The target was the protein with UniProt accession B1L550.

Target sequence: MRLPEELLERARDIHSEAPSHRIKLDRVGSFGLKVPVEFKGFLLLAEADVWVSLPEGRRGVDLSRQVEAIYELSNPPKDPFSLCREAAISLLEKLNYADSSGVSIRFDAPLQDGESLKYYGVEISSIASDEIINKIRVEILGMTACPCTAELIRAYKSSEIAATHTQRSLGILEVSTKAEHPDPDKLASIIERAMSSPLRTYTKRPDEGGLVIRSLSNARLAEDVVREMIHLFLEEFGHLPEDTHILAAVRSMESVHMHDIYAERSFSLDEIRKEISSH

Starting binder sequence: SKVEIRFEGDDPWAFRWALEFMREAAKYYGAEVEYRIEGDRLTIKITGLPERIRRWLARLAEFLAERFGVEVEYTIEDKE

Computed backbone of the complex, before any changes:
Amino acid sequence: MRLPEELLERARDIHSEAPSHRIKLDRVGSFGLKVPVEFKGFLLLAEADVWVSLPEGRRGVDLSRQVEAIYELSNPPKDPFSLCREAAISLLEKLNYADSSGVSIRFDAPLQDGESLKYYGVEISSIASDEIINKIRVEILGMTACPCTAELIRAYKSSEIAATHTQRSLGILEVSTKAEHPDPDKLASIIERAMSSPLRTYTKRPDEGGLVIRSLSNARLAEDVVREMIHLFLEEFGHLPEDTHILAAVRSMESVHMHDIYAERSFSLDEIRKEISSH
Amino acid sequence: SKVEIRFEGDDPWAFRWALEFMREAAKYYGAEVEYRIEGDRLTIKITGLPERIRRWLARLAEFLAERFGVEVEYTIEDKE
């Protein structure tokens, strides 16, 4: 049922009133919107969140204008980074009572995997105020092999038996910077290279055997996967602004345990450089 | 408060993508989606969308048709 539009002339504009309690809000928005994006030639269906700050003297946000701001920019579809940044700026322009705005866009990014595709998780954000802060989070599964069990089995036989448990591990890199968003494929590559072996969409038996052998030859503690991620990140992205903040993490779904193992480090580029140079 | 979008062409992937996207976009507004596939034709009818969103979907349908090399027509009813 749709009400007559003439009623709009008689109704109060609730949003522009002062609230009973004059308390500012940090994020008021519309979450879970579906938007089309074009990522490296692929047309993807992404999920977006949009928000603005709300000053203490304004009762509500024009939510339809928020939704319209990102929809206007998402058609025709374009790359998600431009959409994210432009929508954040547009929100501040359209909702001039706000001090800040934000847009998040989530999608599964395709990655070439032999003759097939595999996918990894991407979430990007842009927060606009008197400056713009860009954030990207990449999550990709890899294979890890336990070095502790490998060493124990090696000590037991002292010979050519190379055995240990392997499992899927989720690698995470999150970057917050004033620069443009880092390339998600490069972040995903850093995570995969830090693991014992990448995961494949499809393998034939000879390739599968090679993948397992590779993981056994490159067994790593979860802690050392994170350290390797940081090392590789600094090689690729050490040029970013000094106040760039990074989180590197791995969650390992250990095949011989009822629980997961987790390792994490967060740091700024300034902080980690001082730490490394202080030997 | 209706928009009807009609694709015509021999591209089942294009039809699946278009239908999936339009169903998801309409879901945000609680709109009703009906569709029908007859050979090389996909018809999508959406009821309960705001005027701006109906026009937005029509423009997207034109983009999808061009991207996938299929034909598109649409009808937008603006009357109450």

All structures and binding effects described here were computed, not measured.

## Design 1: A25L/E38D/D40N

The starting minibinder, which could not be placed reliably on the target, received A25L in helix 1, E38D in strand 2 and D40N in a loop. The design ranked far better and became the current lead. L25 rested against target Y71, while binder D38 and N40 made no consistent contact. A larger hydrophobic side chain may have helped seat helix 1 on the tyrosine ring, although no substitution was tested alone.

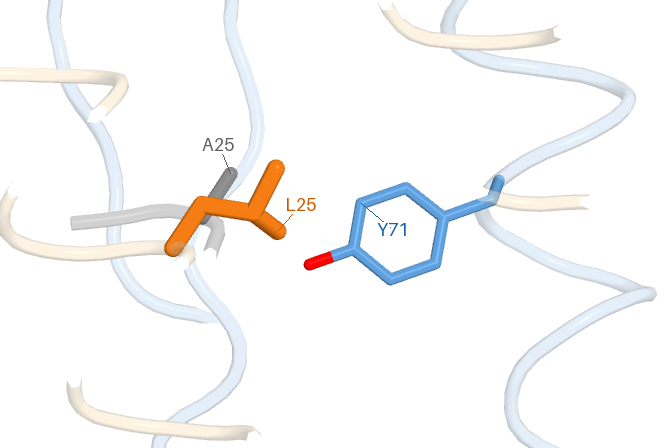
A25L beside target Y71, with the old side chain in gray, the new one in orange and the target in blue. Only one of the repeated predictions is pictured each time, with dashes for its possible hydrogen bonds; a bond that most other predictions lack is treated as absent in the text.

## Design 2: K27Q/T47E/F63Y

F63Y changed a helix 2 residue that lay against target L43, P76 and P77, while K27Q (helix 1) and T47E (strand 3) changed residues outside the interface. Predicted binding was essentially unchanged, and the current lead was kept. Y63 retained both prolines and exchanged the L43 contact for packing and a hydrogen bond with target E38. Elsewhere, binder R67 gained packing, R52 lost some, and E80 approached the like-charged target E5, so gains and losses may have cancelled.

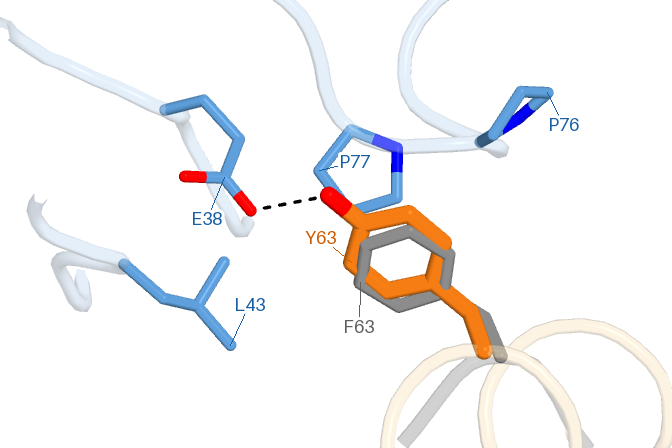
F63Y with target E38, L43, P76 and P77.

## Design 3: I37L/T75R

I37L and T75R altered binder strands 2 and 4, where neither original residue engaged the target. The design ranked about level with the current lead and was set aside. The new side chains also stayed off the interface, and a salt bridge between binder R52 and target E72 disappeared without evident cost.

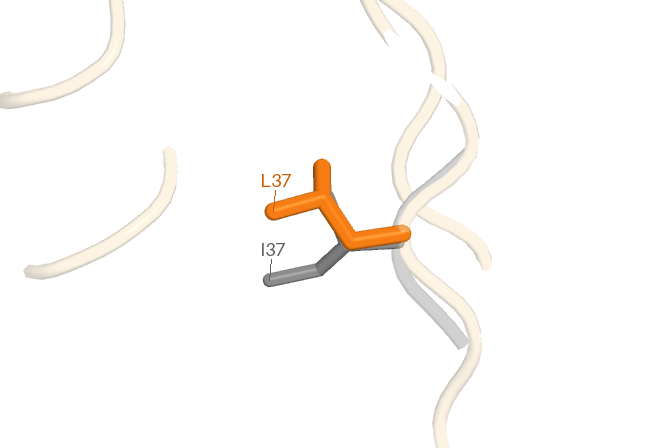
I37L, with no target residue near enough to draw.

## Design 4: F63Y

F63Y was next made alone, again replacing the ring that touched target L43, P76 and P77. The substitution was predicted to stabilize the complex and was carried forward. Tyrosine kept the contacts with both prolines and added a hydrogen bond to target E38. It probably suited this site by offering a flat face to the prolines and a hydroxyl to the carboxylate. The same bond had formed in design 2, where the accompanying substitutions apparently masked its benefit.

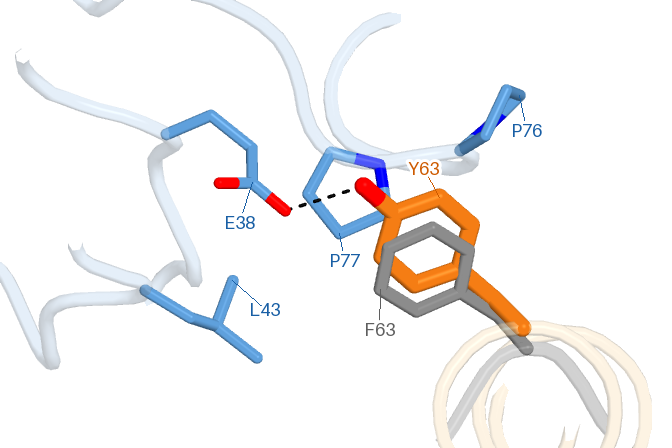
The single substitution F63Y among target E38, L43, P76 and P77.

## Design 5: F21E/Y28I/R67Y/F68Y

In helix 1, F21E replaced a ring lying across target K34, V35, P36 and L45, and Y28I replaced one against G32 and L33. In helix 2, R67Y removed a salt bridge to target E38 and a hydrogen bond to the G41 backbone, and F68Y altered a contact with L43.

Predicted binding was sharply reduced, and all four substitutions were discarded. No reliable binding arrangement remained. Placing a charge on a largely hydrophobic strand surface and losing the arginine's polar bonds were plausible causes, but their effects could not be separated.

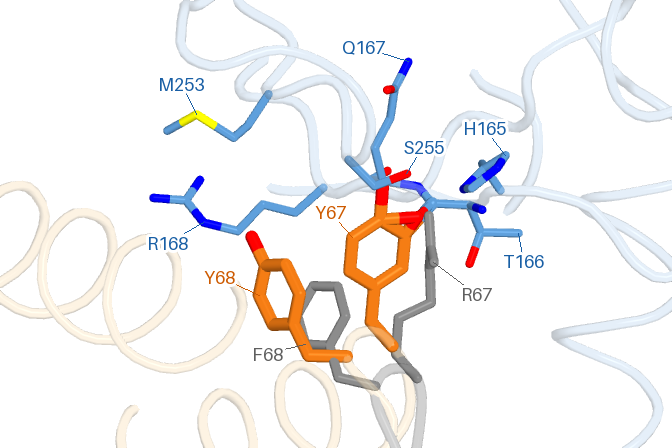
R67Y/F68Y, with the previous binder superimposed on the new pose, near target H165, T166, Q167, R168, M253 and S255.

## Design 6: W17V/R52H/W56T/Y63V

W17V shortened a helix 1 residue that touched target P36 and L43. In helix 2, R52H replaced the salt-bridge partner of target E68, W56T a ring against P36, Y71 and N75, and Y63V the tyrosine spanning E38, P76 and P77. Both tryptophans had also hydrogen-bonded to the target backbone.

This design ranked far worse and was dropped. Its placement was too uncertain to assign contacts. Small branched side chains probably could not cover the surface that the three aromatics had occupied, though R52H may also have contributed.

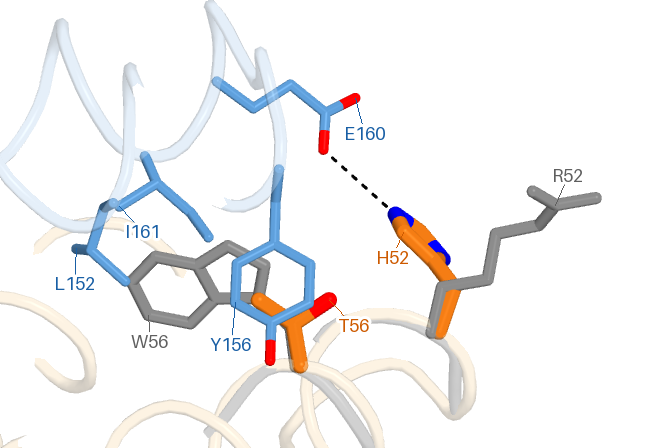
W56T/R52H, with the previous binder overlaid on the new pose, near target L152, Y156, E160 and I161.

## Design 7: K27Q/I37L/T47E/V70I/T75R

K27Q, I37L, T47E and T75R returned together with the loop substitution V70I, all at binder positions lacking persistent target contact. The combination was expected to enhance affinity slightly and became the current lead. None of the new residues engaged the target, so contacts did not explain the gain. Only V70I was previously untried, but its effect was not isolated.

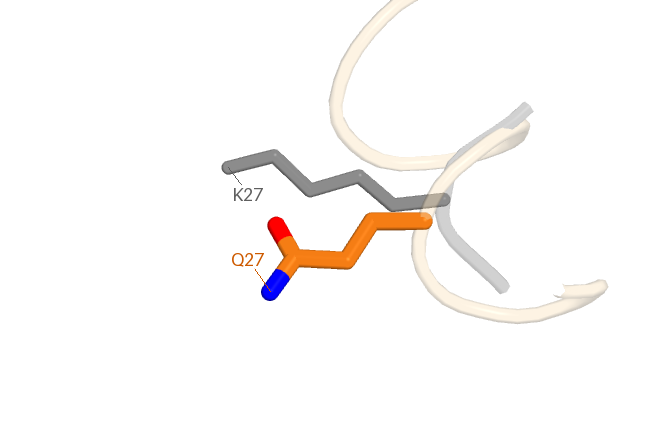
K27Q, with no target residue within drawing range.

## Design 8: E47T/R54K/L60F

L60F enlarged a helix 2 residue that sat against target P36 and P77, while the reversion E47T and R54K in helix 2 affected noncontacting positions. The design ranked slightly worse, leaving the current lead in place. F60 reached the same prolines, binder W17 shifted from target P36 to L45, and Y63 picked up target L43. The bulkier ring may have nudged its neighbours without finding a new partner itself.

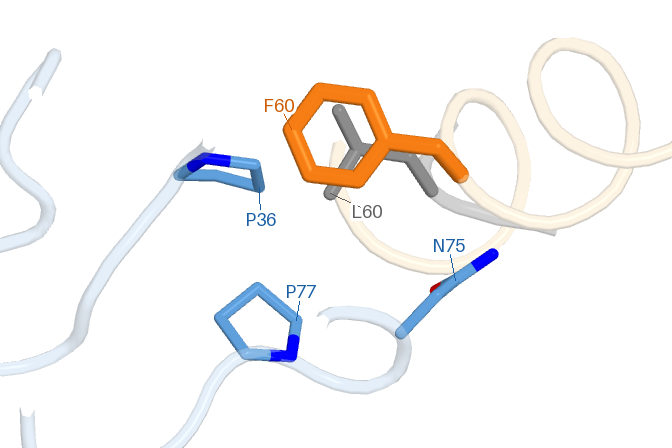
L60F with target P36, N75 and P77.

## Design 9: W13Y/L60F

The same substitution at the proline-facing L60 was paired with W13Y, where the helix 1 tryptophan only grazed target L43. A slight reduction in predicted binding followed, and neither was retained. Y13 remained marginal, and F60 again met target P36 and P77. Binder E24 lost its salt bridge to target K34, and Y28 lost contact with target G32. Two similar outcomes suggested a small cost from the shared L60F.

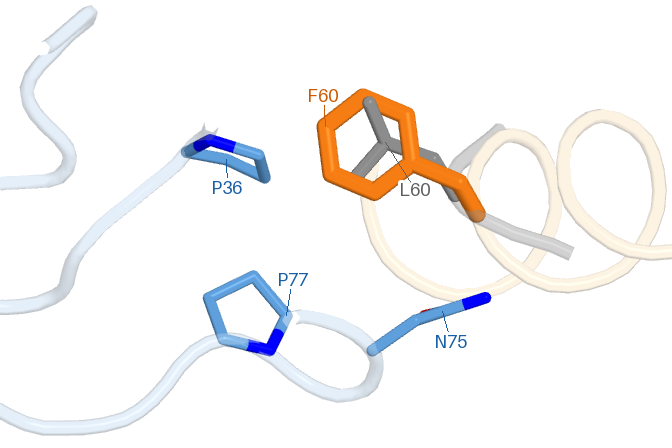
L60F in the W13Y/L60F design, beside target P36, N75 and P77.

## Design 10: E62R/G69N

E62R reversed a charge in helix 2 and G69N replaced a loop glycine, neither residue having had a regular target partner. The pair was predicted to destabilize the complex and was not kept. Both positions stayed out of contact. Binder R59 and K79 gained salt bridges to target E72 and E5, but binder E24, Y28 and I53 lost interactions with K34, G32 and Y71, respectively. The effect was presumably indirect, perhaps through altered charge balance or loop geometry.

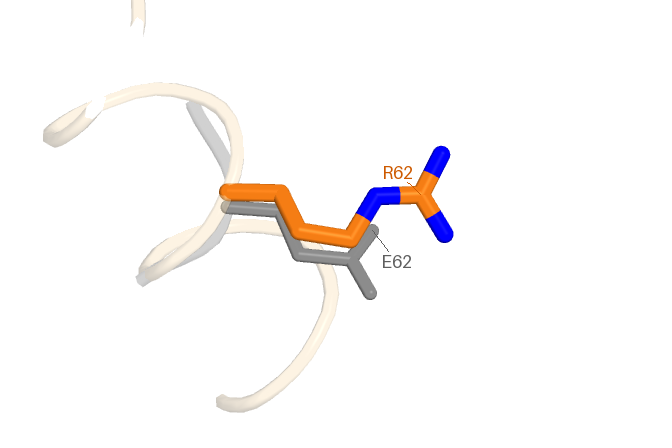
E62R, with no target residue close enough to show.

## Design 11: E24Y/L25M

In helix 1, E24Y replaced a glutamate that formed a salt bridge with target K34, and L25M replaced a leucine that by now only brushed K34 and Y71. Predicted binding improved slightly, making this the current lead.

Y24 lay along target K34 and hydrogen-bonded to both its backbone and Y71, while M25 packed against Y71. Binder Y28 moved from target G32 to V67 and L60 gained N75, whereas F21 lost V35 and I53 lost Y71. A tyrosine bridging the target's strand and helix, together with a flexible methionine, may have narrowly outweighed the lost salt bridge and packing.

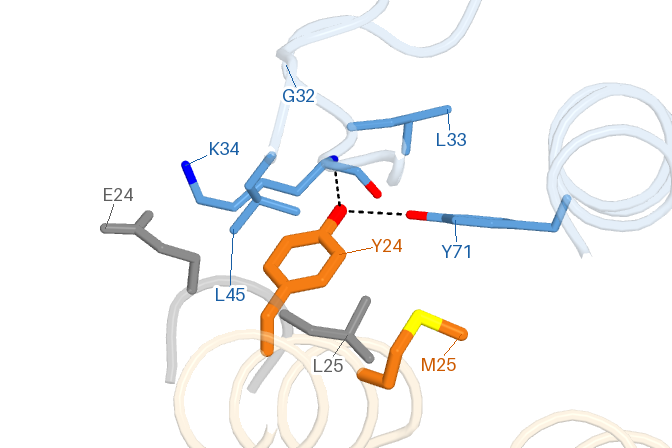
E24Y/L25M with target G32, L33, K34, L45 and Y71.

## Design 12: Y24E/M25L/L60F

Y24E/M25L reverted the pair that engaged target K34 and Y71, and L60F replaced the leucine now touching N75 and P77. The design ranked worse, so the current lead stood. E24 touched K34 without the tyrosine's hydrogen bonds, L25 still met Y71, and F60 contacted P36 and P77. Binder Y28 and R67 lost packing against target V67 and E38. The decline exceeded the slight gain of design 11, again consistent with a cost from phenylalanine at position 60.

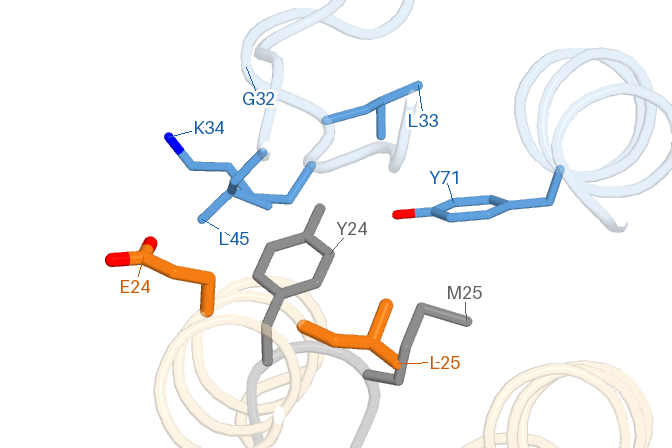
Y24E/M25L with target G32, L33, K34, L45 and Y71.

## Design 13: W17V/W56D

W17V removed the indole covering target P36 and L43, and W56D removed the tryptophan that packed against and hydrogen-bonded to Y71 and N75. These substitutions were expected to reduce affinity greatly and were rejected. As in design 6, the binder had no dependable placement, this time despite retaining R52 and Y63. At least one of the tryptophans therefore appeared to be an anchor, probably through its broad ring surface.

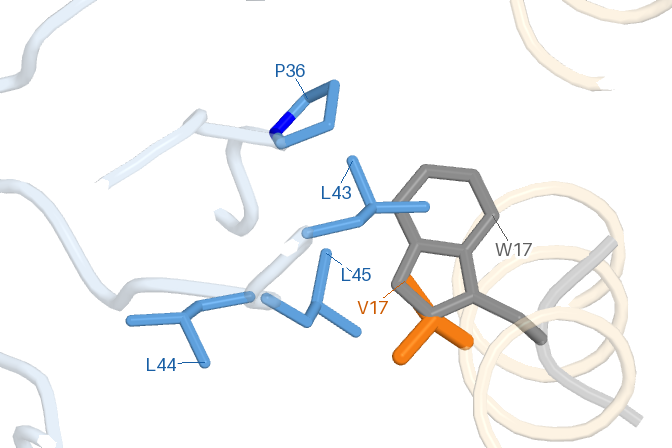
W17V with target P36, L43, L44 and L45.

## Design 14: L64V

L64V trimmed a helix 2 residue in glancing contact with target L43. Predicted binding was about the same, and the substitution was not adopted. V64 skimmed L43 just as lightly, suggesting that this peripheral position tolerated either aliphatic side chain.

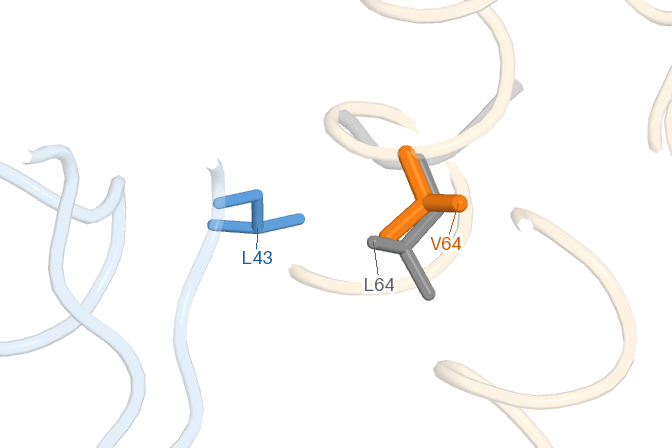
L64V beside target L43.

## What the predictions favored

Design 11 was the best overall. It ranked far better than the starting binder, although its modelled interface was only moderately certain. It carried E24Y/A25M/K27Q/I37L/E38D/D40N/T47E/F63Y/V70I/T75R.

Final binder sequence: SKVEIRFEGDDPWAFRWALEFMRYMAQYYGAEVEYRLDGNRLTIKIEGLPERIRRWLARLAEYLAERFGIEVEYRIEDKE

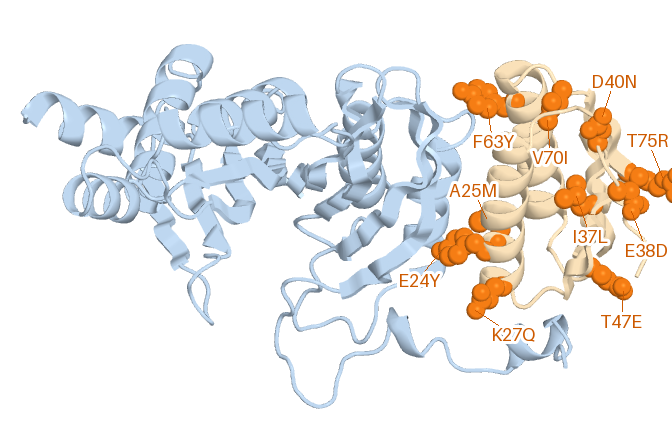
The final complex, with the target in pale blue, the binder in pale orange and side chains that differ from the start as orange spheres.

The predictions favored two binder helices presenting an aromatic-rich face. W17 and F21 covered the hydrophobic strand surface formed by target P36, L43 and L45, flanked by binder W13, E20 and F68. W56 lay against target Y71 and N75, Y28 against V67, and arginines 52 and 67 complemented target E68 and E38. Support for these residues came from contacts and grouped substitutions, so their individual weights remained uncertain.

The clearest single preference was for tyrosine at binder position 63, combining proline packing with a hydrogen bond to target E38. Tyrosine at 24 with methionine at 25 was modestly favored around target K34 and Y71, and leucine appeared preferable to phenylalanine at 60. The predictions argued against combining E62R with G69N and, most strongly, against sets of substitutions that exchanged the central aromatics for small or charged side chains.